# A Helical Minibinder on the Strands of an Endonuclease

The starting design was an 88-residue minibinder that laid helices 1 and 3 against the strands of a DNA/RNA non-specific endonuclease from Micromonosporaceae. All structures and changes in binding described here were computed, not measured.

Target: MNRPLQPNMHYVERHTGYRYSTDGKGRVSSFGGKLQLAHGNRNSYQQGVSGGSDRLSTDQGGHLFAHIFRGPGERINLVPMDRTINLSDWKKMENTWANALKAGSDVQVSGRTFYPPGSSSLRPSHLLVTYQIDNQPPVVVPFRNK

Starting design: MRSSSSSRKEALRFFRRLVSIMEKAFDTDDKAEIRRLAREALEVVKEMKRKGFSKSQIKNGYNMFLQIALKAEGVSESDALDFLREIR

In silico complex, binder last:
């Protein structure tokens, strides 16, 4: 299984501005940012957002921000997620984001990861994602990680 | 559809309240507390309905309430959805 991260950490990924926090047990507890689309400059991709070394680890799996949104390949962007979530509701949400970005909209995302109370498990029990496209009302998407 | 600026601020307040309720529900295994939070979420959604929020906003709020209720009752999602659909 994954090792714990640095506890009580606040991290901002330099290339995207995506932010992450860890709890006292070194587990990702929150994440967020203004989404960016990994598109355009194919030959000048920077480290941290390149899909080359991480393409299989990002196939709708444990990435909080997928490679299509320039999500980093770092452990802080990765959580164990149920395969069903990755292949259905989470993917549908990501498609909504990608389509909005392609249409020129801004997409702001804020998320939380929750763990069984009293447990040291590195596997979240639930995720809660709130997003807002431009000035539209927010959308809240809960996920049960069975 | 799209709401006016003051309606948008009102929607943000309601959804922030719903998110707060969900966060509390996801942070506890006390079933009595989770049931209380589910009832609180449902009351928020009923108020949103009375205030004329859009069908998609109401559905979003009901789905949030449903996820709390599922955690409280430990029933299958299908059974919870059928029950909640009937009481709506």
């Amino acid at each position: 299984m994954n090792r714990p991260l640095q506890p009580n950490m606040h991290y901002v990924e330099r290339h995207t501005g995506y932010r992450y926090s860890t709890d006292g047990k070194g587990r990702v507890s929150s994440f967020g940012g203004k989404l960016q689309l990994a598109h355009g400059n194919r030959n000048s991709y920077q480290q941290g957002v390149s899909g080359g070394s991480d393409r299989l680890s990002t196939d709708q799996g444990g990435h909080l921000f997928a490679h299509i949104f320039r999500g980093p390949g770092e452990r802080i962007n990765l959580v164990p997620m149920d395969r069903t979530i990755n292949l259905s509701d989470w993917k549908k949400m990501e498609n909504t984001w990608a389509n909005a970005l392609k249409a020129g909209s801004d997409v702001q995302v804020s998320g939380r990861t929750f763990y069984p109370p009293g447990s040291s498990s590195l596997r979240p029990s639930h995720l809660l994602v709130t997003y807002q496209i431009d000035n539209q009302p927010p959308v809240v998407v809960p996920f049960r990680n069975k | 559809m799209r709401s006016s600026s003051s309606s948008r601020k009102e929607a943000l307040r309601f959804f922030r309240r719903l998110v707060s309720i969900m966060e509390k529900a996801f942070d506890t295994d006390d079933k009595a507390e989770i049931r209380r939070l589910a009832r609180e979420a449902l009351e928020v959604v009923k108020e949103m309905k009375r205030k004329g929020f859009s069908k998609s906003q109401i559905k979003n709020g009901y789905n949030m309430f449903l996820q709390i209720a599922l955690k409280a009752e430990g029933v299958s999602e299908s059974d919870a959805l059928d029950f909640l659909r009937e009481i709506r």

On binder helix 1, L12 and F15 met target P138, E23 formed a salt bridge with target R112, and F26 lay among target F114, H126, L128 and P142. On helix 3, N60 hydrogen-bonded to the backbone of target V140, a residue also touched by binder M64.

Each design was made from the parent, the best design so far, and compared with it. Residues belong to the binder unless marked as the target's.

## 1. R8K, F15A, N60K, Y62L

The R8K, F15A, N60K and Y62L variant was modelled as a far weaker binder. K60 rested against target V139 without asparagine's backbone hydrogen bond, and A15 only grazed target P138. The missing bond was a plausible cause, though not an isolated one.

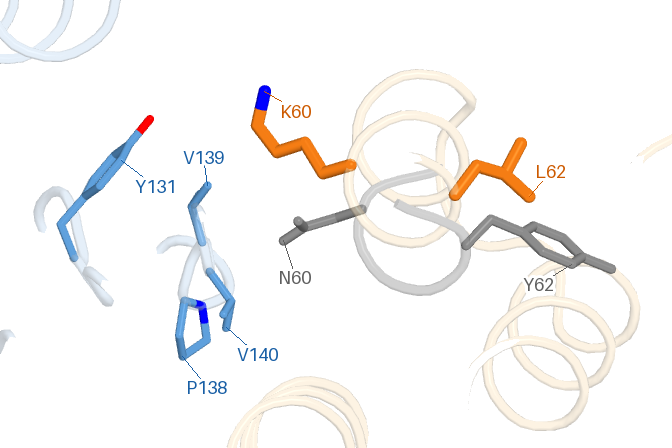
N60K and Y62L near target V139 and V140, with old side chains gray, new ones orange and target residues blue. The close-ups each come from a single predicted structure, whose polar contacts are dashed; the discussion ignores those that don't recur across predictions.

## 2. F15S, V19T

With F15S and V19T, predicted binding stayed about level with the parent's. Both smaller, polar side chains loosened their hold, S15 on target P138 and T19 on target V140, suggesting that neither hydrophobic contact was essential. The parent was retained.

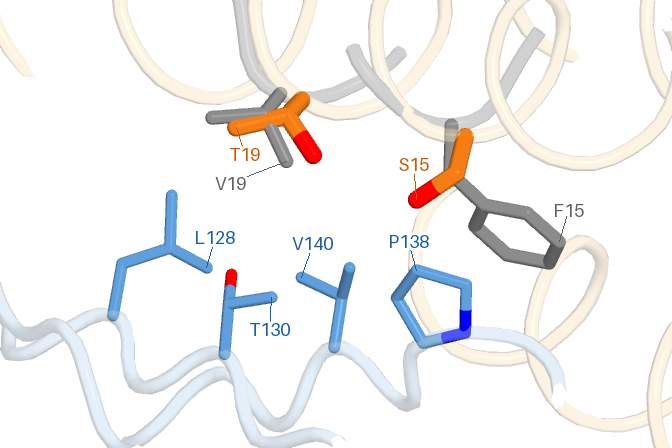
V19T and F15S beside target L128, T130, P138 and V140.

## 3. R8K, F14L, E23I, N60K

Under R8K, F14L, E23I and N60K, predicted binding was severely impaired, and no reliable pose emerged. Isoleucine could not pair with the charge of target R112, and the hydrogen-bonding N60 was again replaced. Either loss may have mattered.

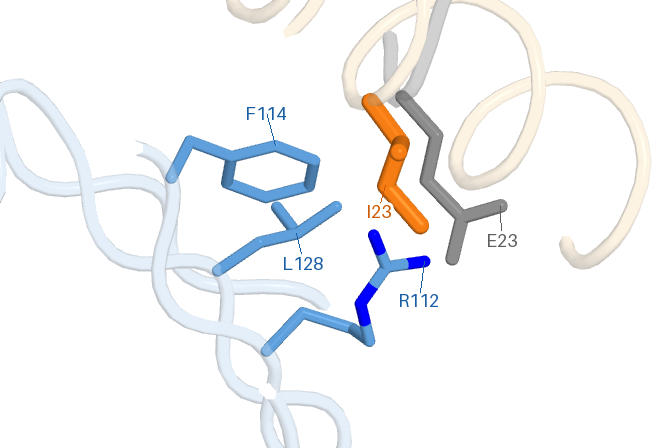
E23I overlaid on the parent's pose, near target R112 and F114.

## 4. L12P, E23A, D27Y, Q57E

Combining L12P, E23A, D27Y and Q57E greatly weakened predicted binding. The binder could not be placed with confidence. Alanine removed the carboxylate facing target R112, while proline, lacking a backbone amide hydrogen, may have disturbed helix 1.

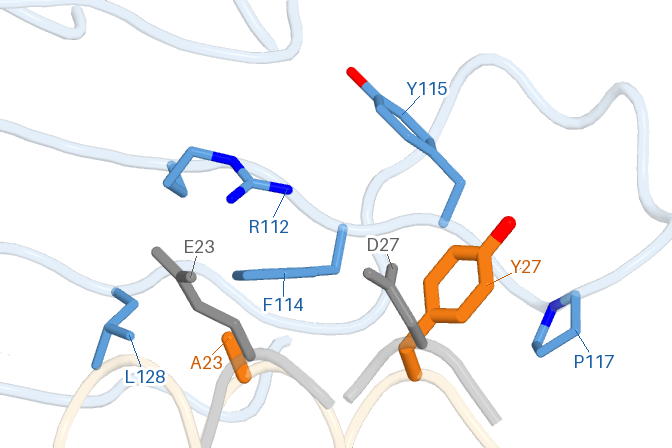
E23A and D27Y on the parent's pose, near target R112, F114 and P117.

## 5. S3T, L12A, D27S, N63R

The design carrying S3T, L12A, D27S and N63R was predicted to bind about as strongly as the parent. R63 gained a salt bridge to target D89 and leaned on target P142, while A12 and S27 drew back from target P138 and F114. Gains and losses may have cancelled, and none of these mutations was kept.

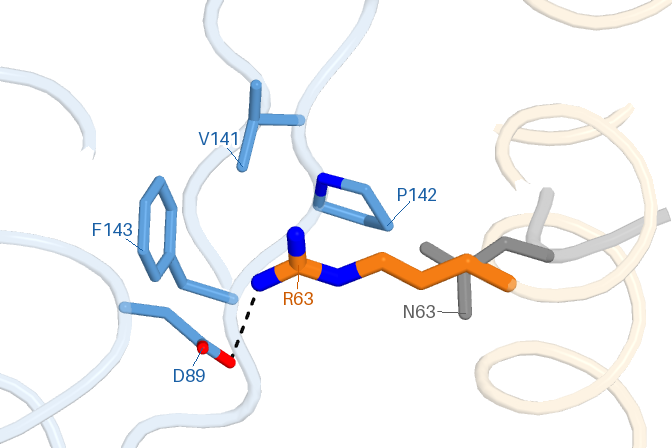
N63R with target D89 and P142.

## 6. E23Y, F26M

It seemed that E23Y and F26M left predicted affinity far lower. No dependable pose was found. The pair removed both the charge facing target R112 and the ring lying between target F114 and P142, so their effects could not be separated.

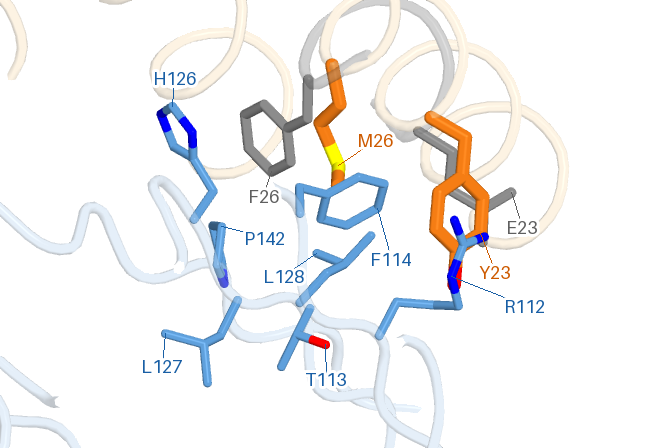
F26M and E23Y on the parent's pose, near target R112, F114 and H126.

## 7. R8M, F26L

The R8M and F26L variant was modelled as a weaker binder. L26 still reached target F114 and H126 but fell short of target L128 and P142, and binder D27 and K71 lost their contacts. M8 settled along the target's N135 to P137 loop, apparently without compensating for the missing ring.

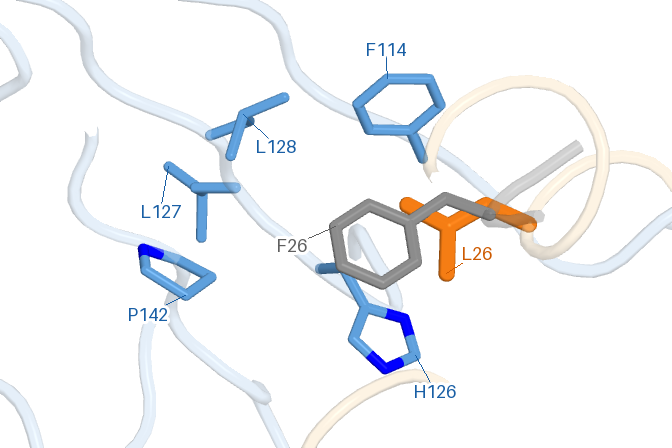
F26L among target F114, H126, L128 and P142.

## 8. L12V, F26W, D27T, K71Q

With L12V, F26W, D27T and K71Q, the design ranked below the parent in predicted binding. W26 kept phenylalanine's partners and added target L127. Around it, however, T27 left target F114, Q71 left target H126, and M22 and D29 also lost contacts. The larger ring may have gained less than its surroundings gave up.

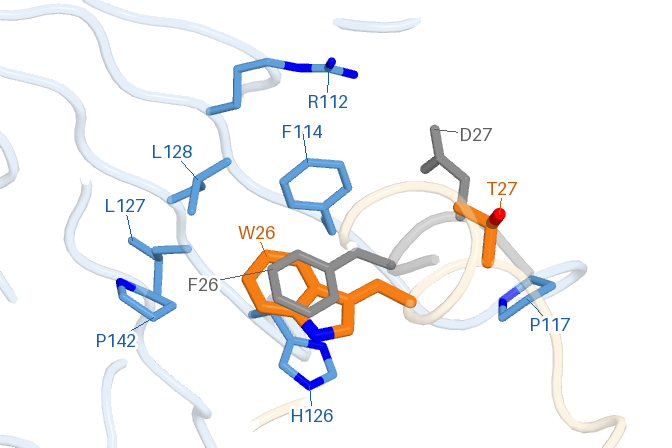
F26W and D27T near target F114, P117, H126 and L127.

## 9. R2Q, A11I, F15Y, F26W

Under R2Q, A11I, F15Y and F26W, computed binding fell sharply, leaving the pose uncertain. Larger side chains at positions 11, 15 and 26 may have hindered the seating of helix 1, but no trustworthy contacts showed this.

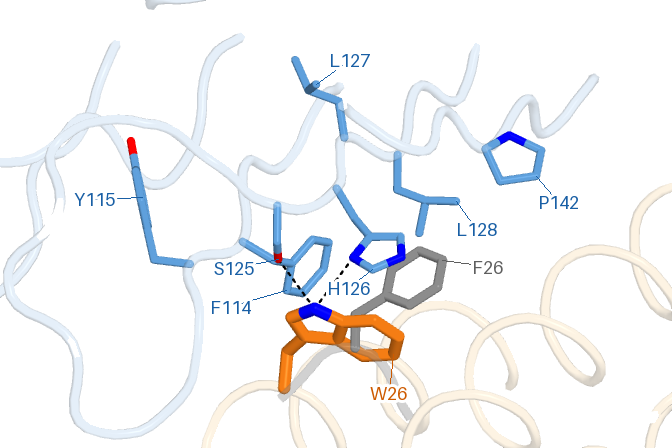
F26W among target F114, H126, L128 and P142.

## 10. A11G, M64I

The pairing of A11G and M64I was instructive, because it greatly impaired predicted binding with modest chemical changes. No convincing complex formed. Glycine may have destabilized helix 1, or branched isoleucine may have fitted target V140 less well than flexible methionine.

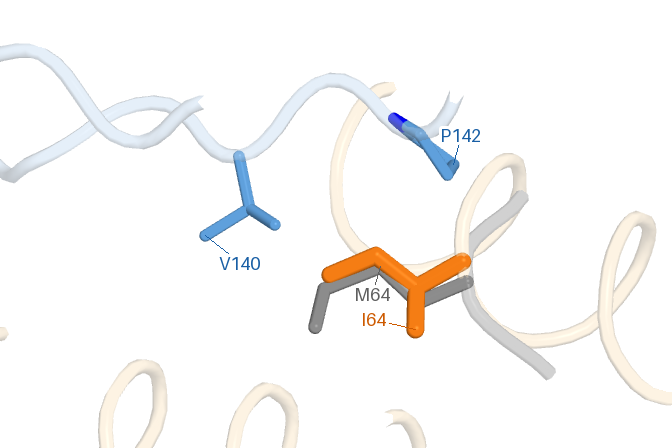
M64I beside target V140 and P142.

## 11. L12M, F26Q

The design carrying L12M and F26Q was predicted to bind far more weakly than the parent, and its placement was unresolved. Since L12M was conservative, suspicion fell on the polar amide offered to the largely hydrophobic patch around target L128.

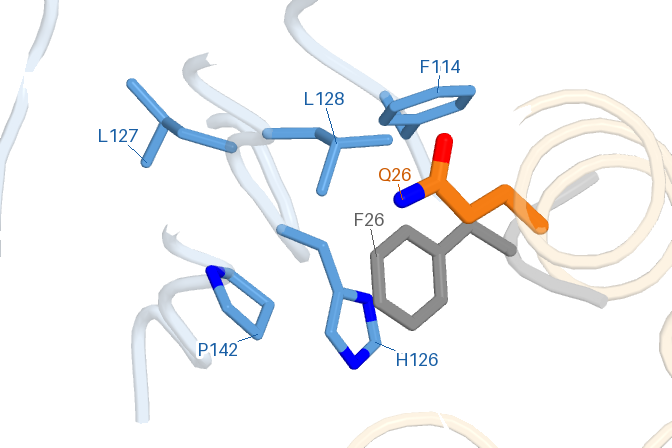
F26Q on the parent's pose, among target F114, H126, L128 and P142.

## 12. L12D, F15I, T28V, N60W

Together, L12D, F15I, T28V and N60W appeared to leave computed affinity much lower, with no reliable pose. Aspartate put a charge where leucine had met target P138, and bulky tryptophan probably could not reproduce asparagine's bond to target V140.

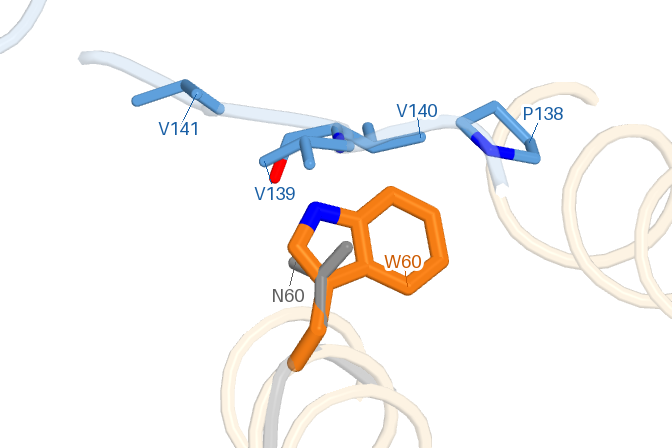
N60W on the parent's pose, along target P138 to V141.

## 13. R8K, L12R, F15Y, D29E

The R8K, L12R, F15Y and D29E variant was modelled as a far weaker binder. Both hydrophobic partners of target P138 became larger and more polar, but without a credible pose the cause remained open.

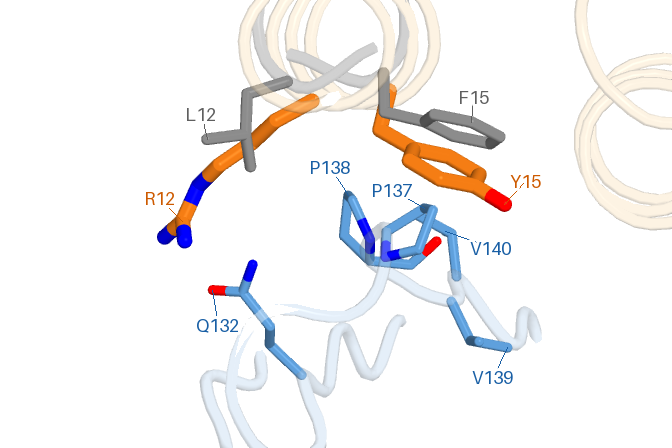
F15Y and L12R on the parent's pose, near target Q132, P138 and V140.

## 14. R8K, L18F, V19K, E33L

With R8K, L18F, V19K and E33L, the design ranked above the parent in predicted binding. Where V19 had touched target V140, the longer K19 lay against target T130. A11 gained contact with target P137, and F15 with target T130 and V140. F18 and L33 made no lasting target contact, but might have helped helix 1 settle from within the binder. No single mutation could be credited, and all four passed into the new parent.

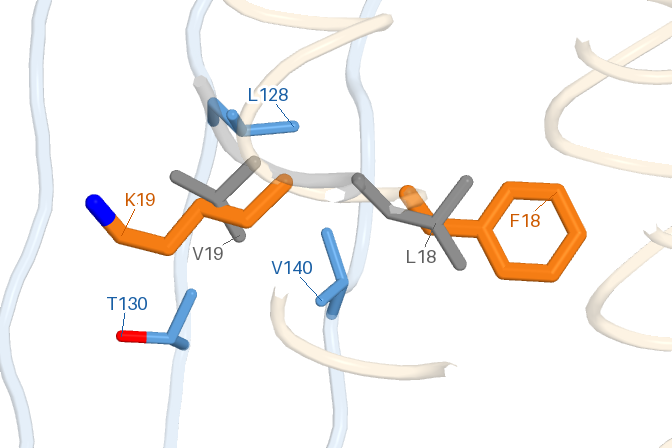
V19K and L18F with target L128, T130 and V140.

## 15. F15A, G74V

Under F15A and G74V, predicted binding improved. A15 surrendered most of the ring's contacts, K19 left target T130, and V74 did not engage the target. Elsewhere, K8 came to rest on target P137 and E77 formed a salt bridge with target R144, so the benefit may have been indirect. This design became the parent.

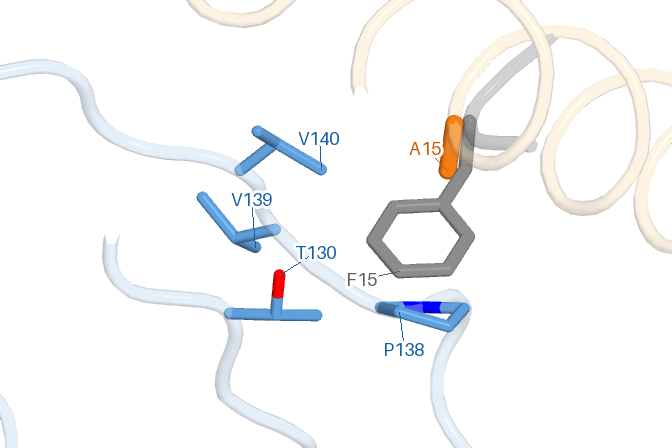
F15A facing target T130, P138, V139 and V140.

## 16. E23I, Q67E

Introducing E23I and Q67E greatly impaired predicted binding. I23 disengaged, and in a shifted pose E67 took over the salt bridge to target R112, leaving glutamine's place on target P142. K8 and L12 lost their hold on the target's N135 to P138 loop. The position of the acid seemed to matter as well as its charge.

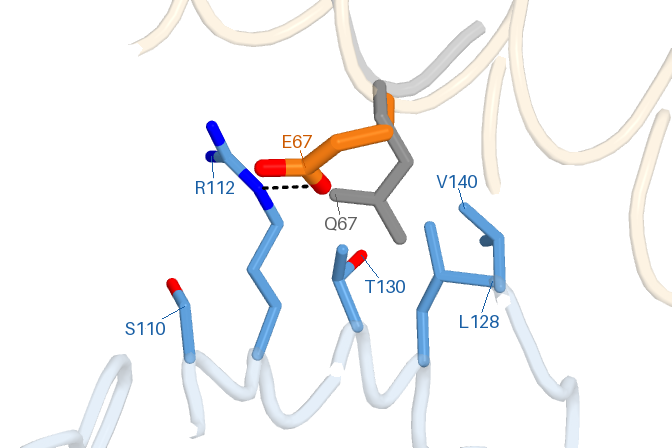
Q67E near target R112, L128 and T130, with the parent laid onto the new pose.

## 17. D27W, N60W, Q67E, L70R

The design carrying D27W, N60W, Q67E and L70R was expected to bind far more weakly than the parent. It found no well-defined pose. Replacing N60 was again suspect, although added bulk beside target F114 or the altered charges could have contributed.

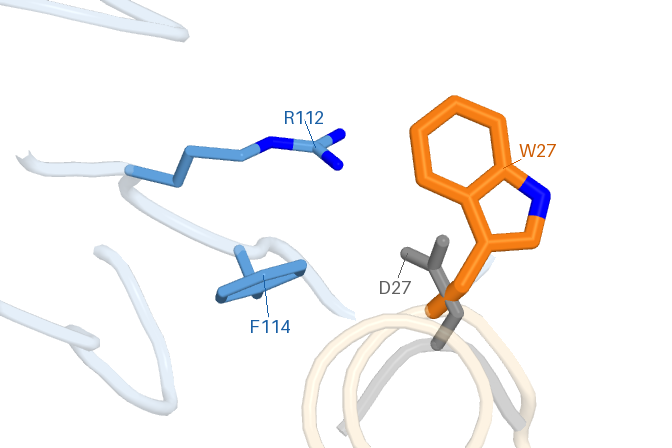
D27W beside target R112 and F114.

## 18. A11G, L12I, E23T, N60E

It seemed that A11G, L12I, E23T and N60E left predicted affinity far lower, and the pose was doubtful. Threonine could not form a salt bridge with target R112, and glutamate, unlike asparagine, had no side-chain donor to offer the target backbone.

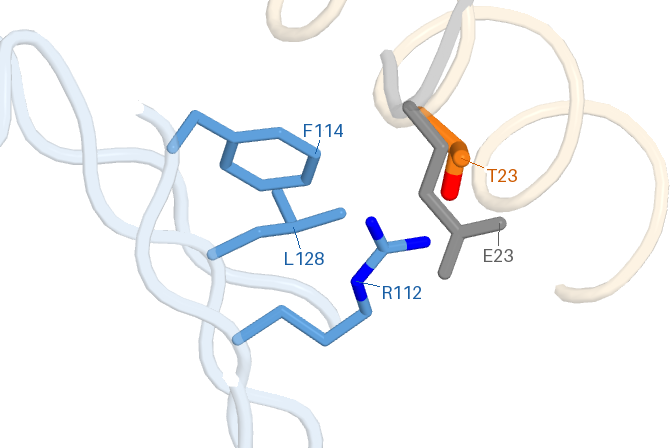
E23T on the parent's pose, near target R112, F114 and L128.

## 19. A11T, E23I

The A11T and E23I variant was modelled as a much weaker binder, without a secure placement. Threonine may have crowded target P137, but the outcome also matched every other design that had given up E23.

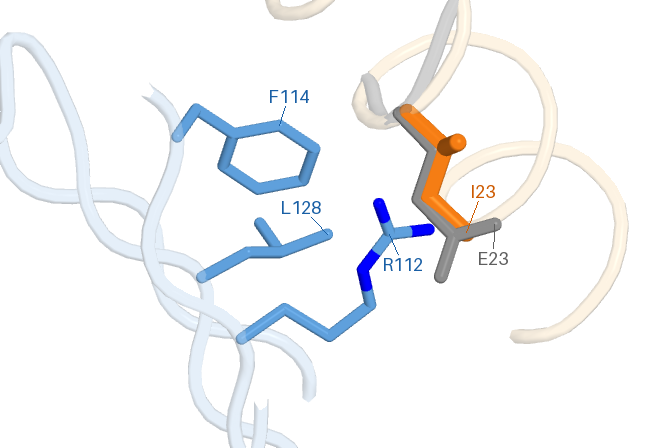
E23I on the parent's pose, facing target R112, F114 and L128.

## What the target favored

The best overall was design 15, which carried R8K, F15A, L18F, V19K, E33L and G74V. Its interface was modelled with confidence, and its predicted binding was far better than the starting design's.

Final design: MRSSSSSKKEALRFARRFKSIMEKAFDTDDKALIRRLAREALEVVKEMKRKGFSKSQIKNGYNMFLQIALKAEVVSESDALDFLREIR

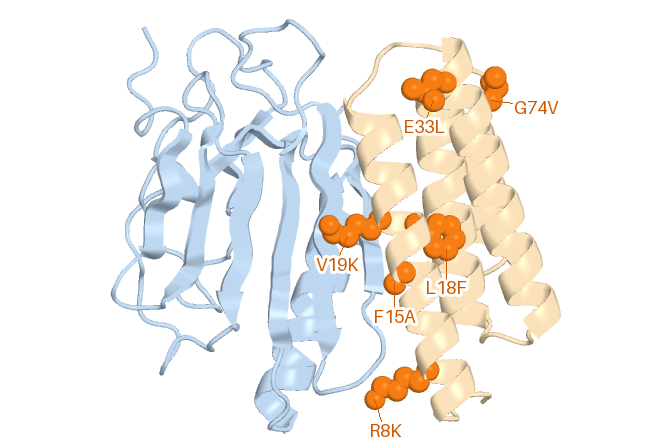
The final complex, with the target pale blue, the binder pale orange and side chains changed from the start as orange spheres.

The predictions favored a hydrophobic center held between well-placed polar groups: phenylalanine at binder position 26 spanning target F114, H126, L128 and P142, glutamate at 23 paired with target R112, and asparagine at 60 bonded to the backbone of target V140. Every design that replaced one of these fared worse, though always alongside other mutations. Flexible methionines at 22 and 64 covered the adjoining nonpolar surface.

The margins allowed more freedom. Small side chains were tolerated at 12, 15 and 27, and polar ones at 19. The best design reached the target's N135 to P138 loop through K8, A11 and L12, with K8 hydrogen-bonded to the backbone of target N135, and it met target R144 with acidic E77.

The predictions argued against neutralizing position 23, resizing or removing the ring at 26, and placing charge or bulk at 60. More tentatively, they disfavored proline or glycine in helix 1, charge at 12, replacement of the small A11, and a branched side chain at 64.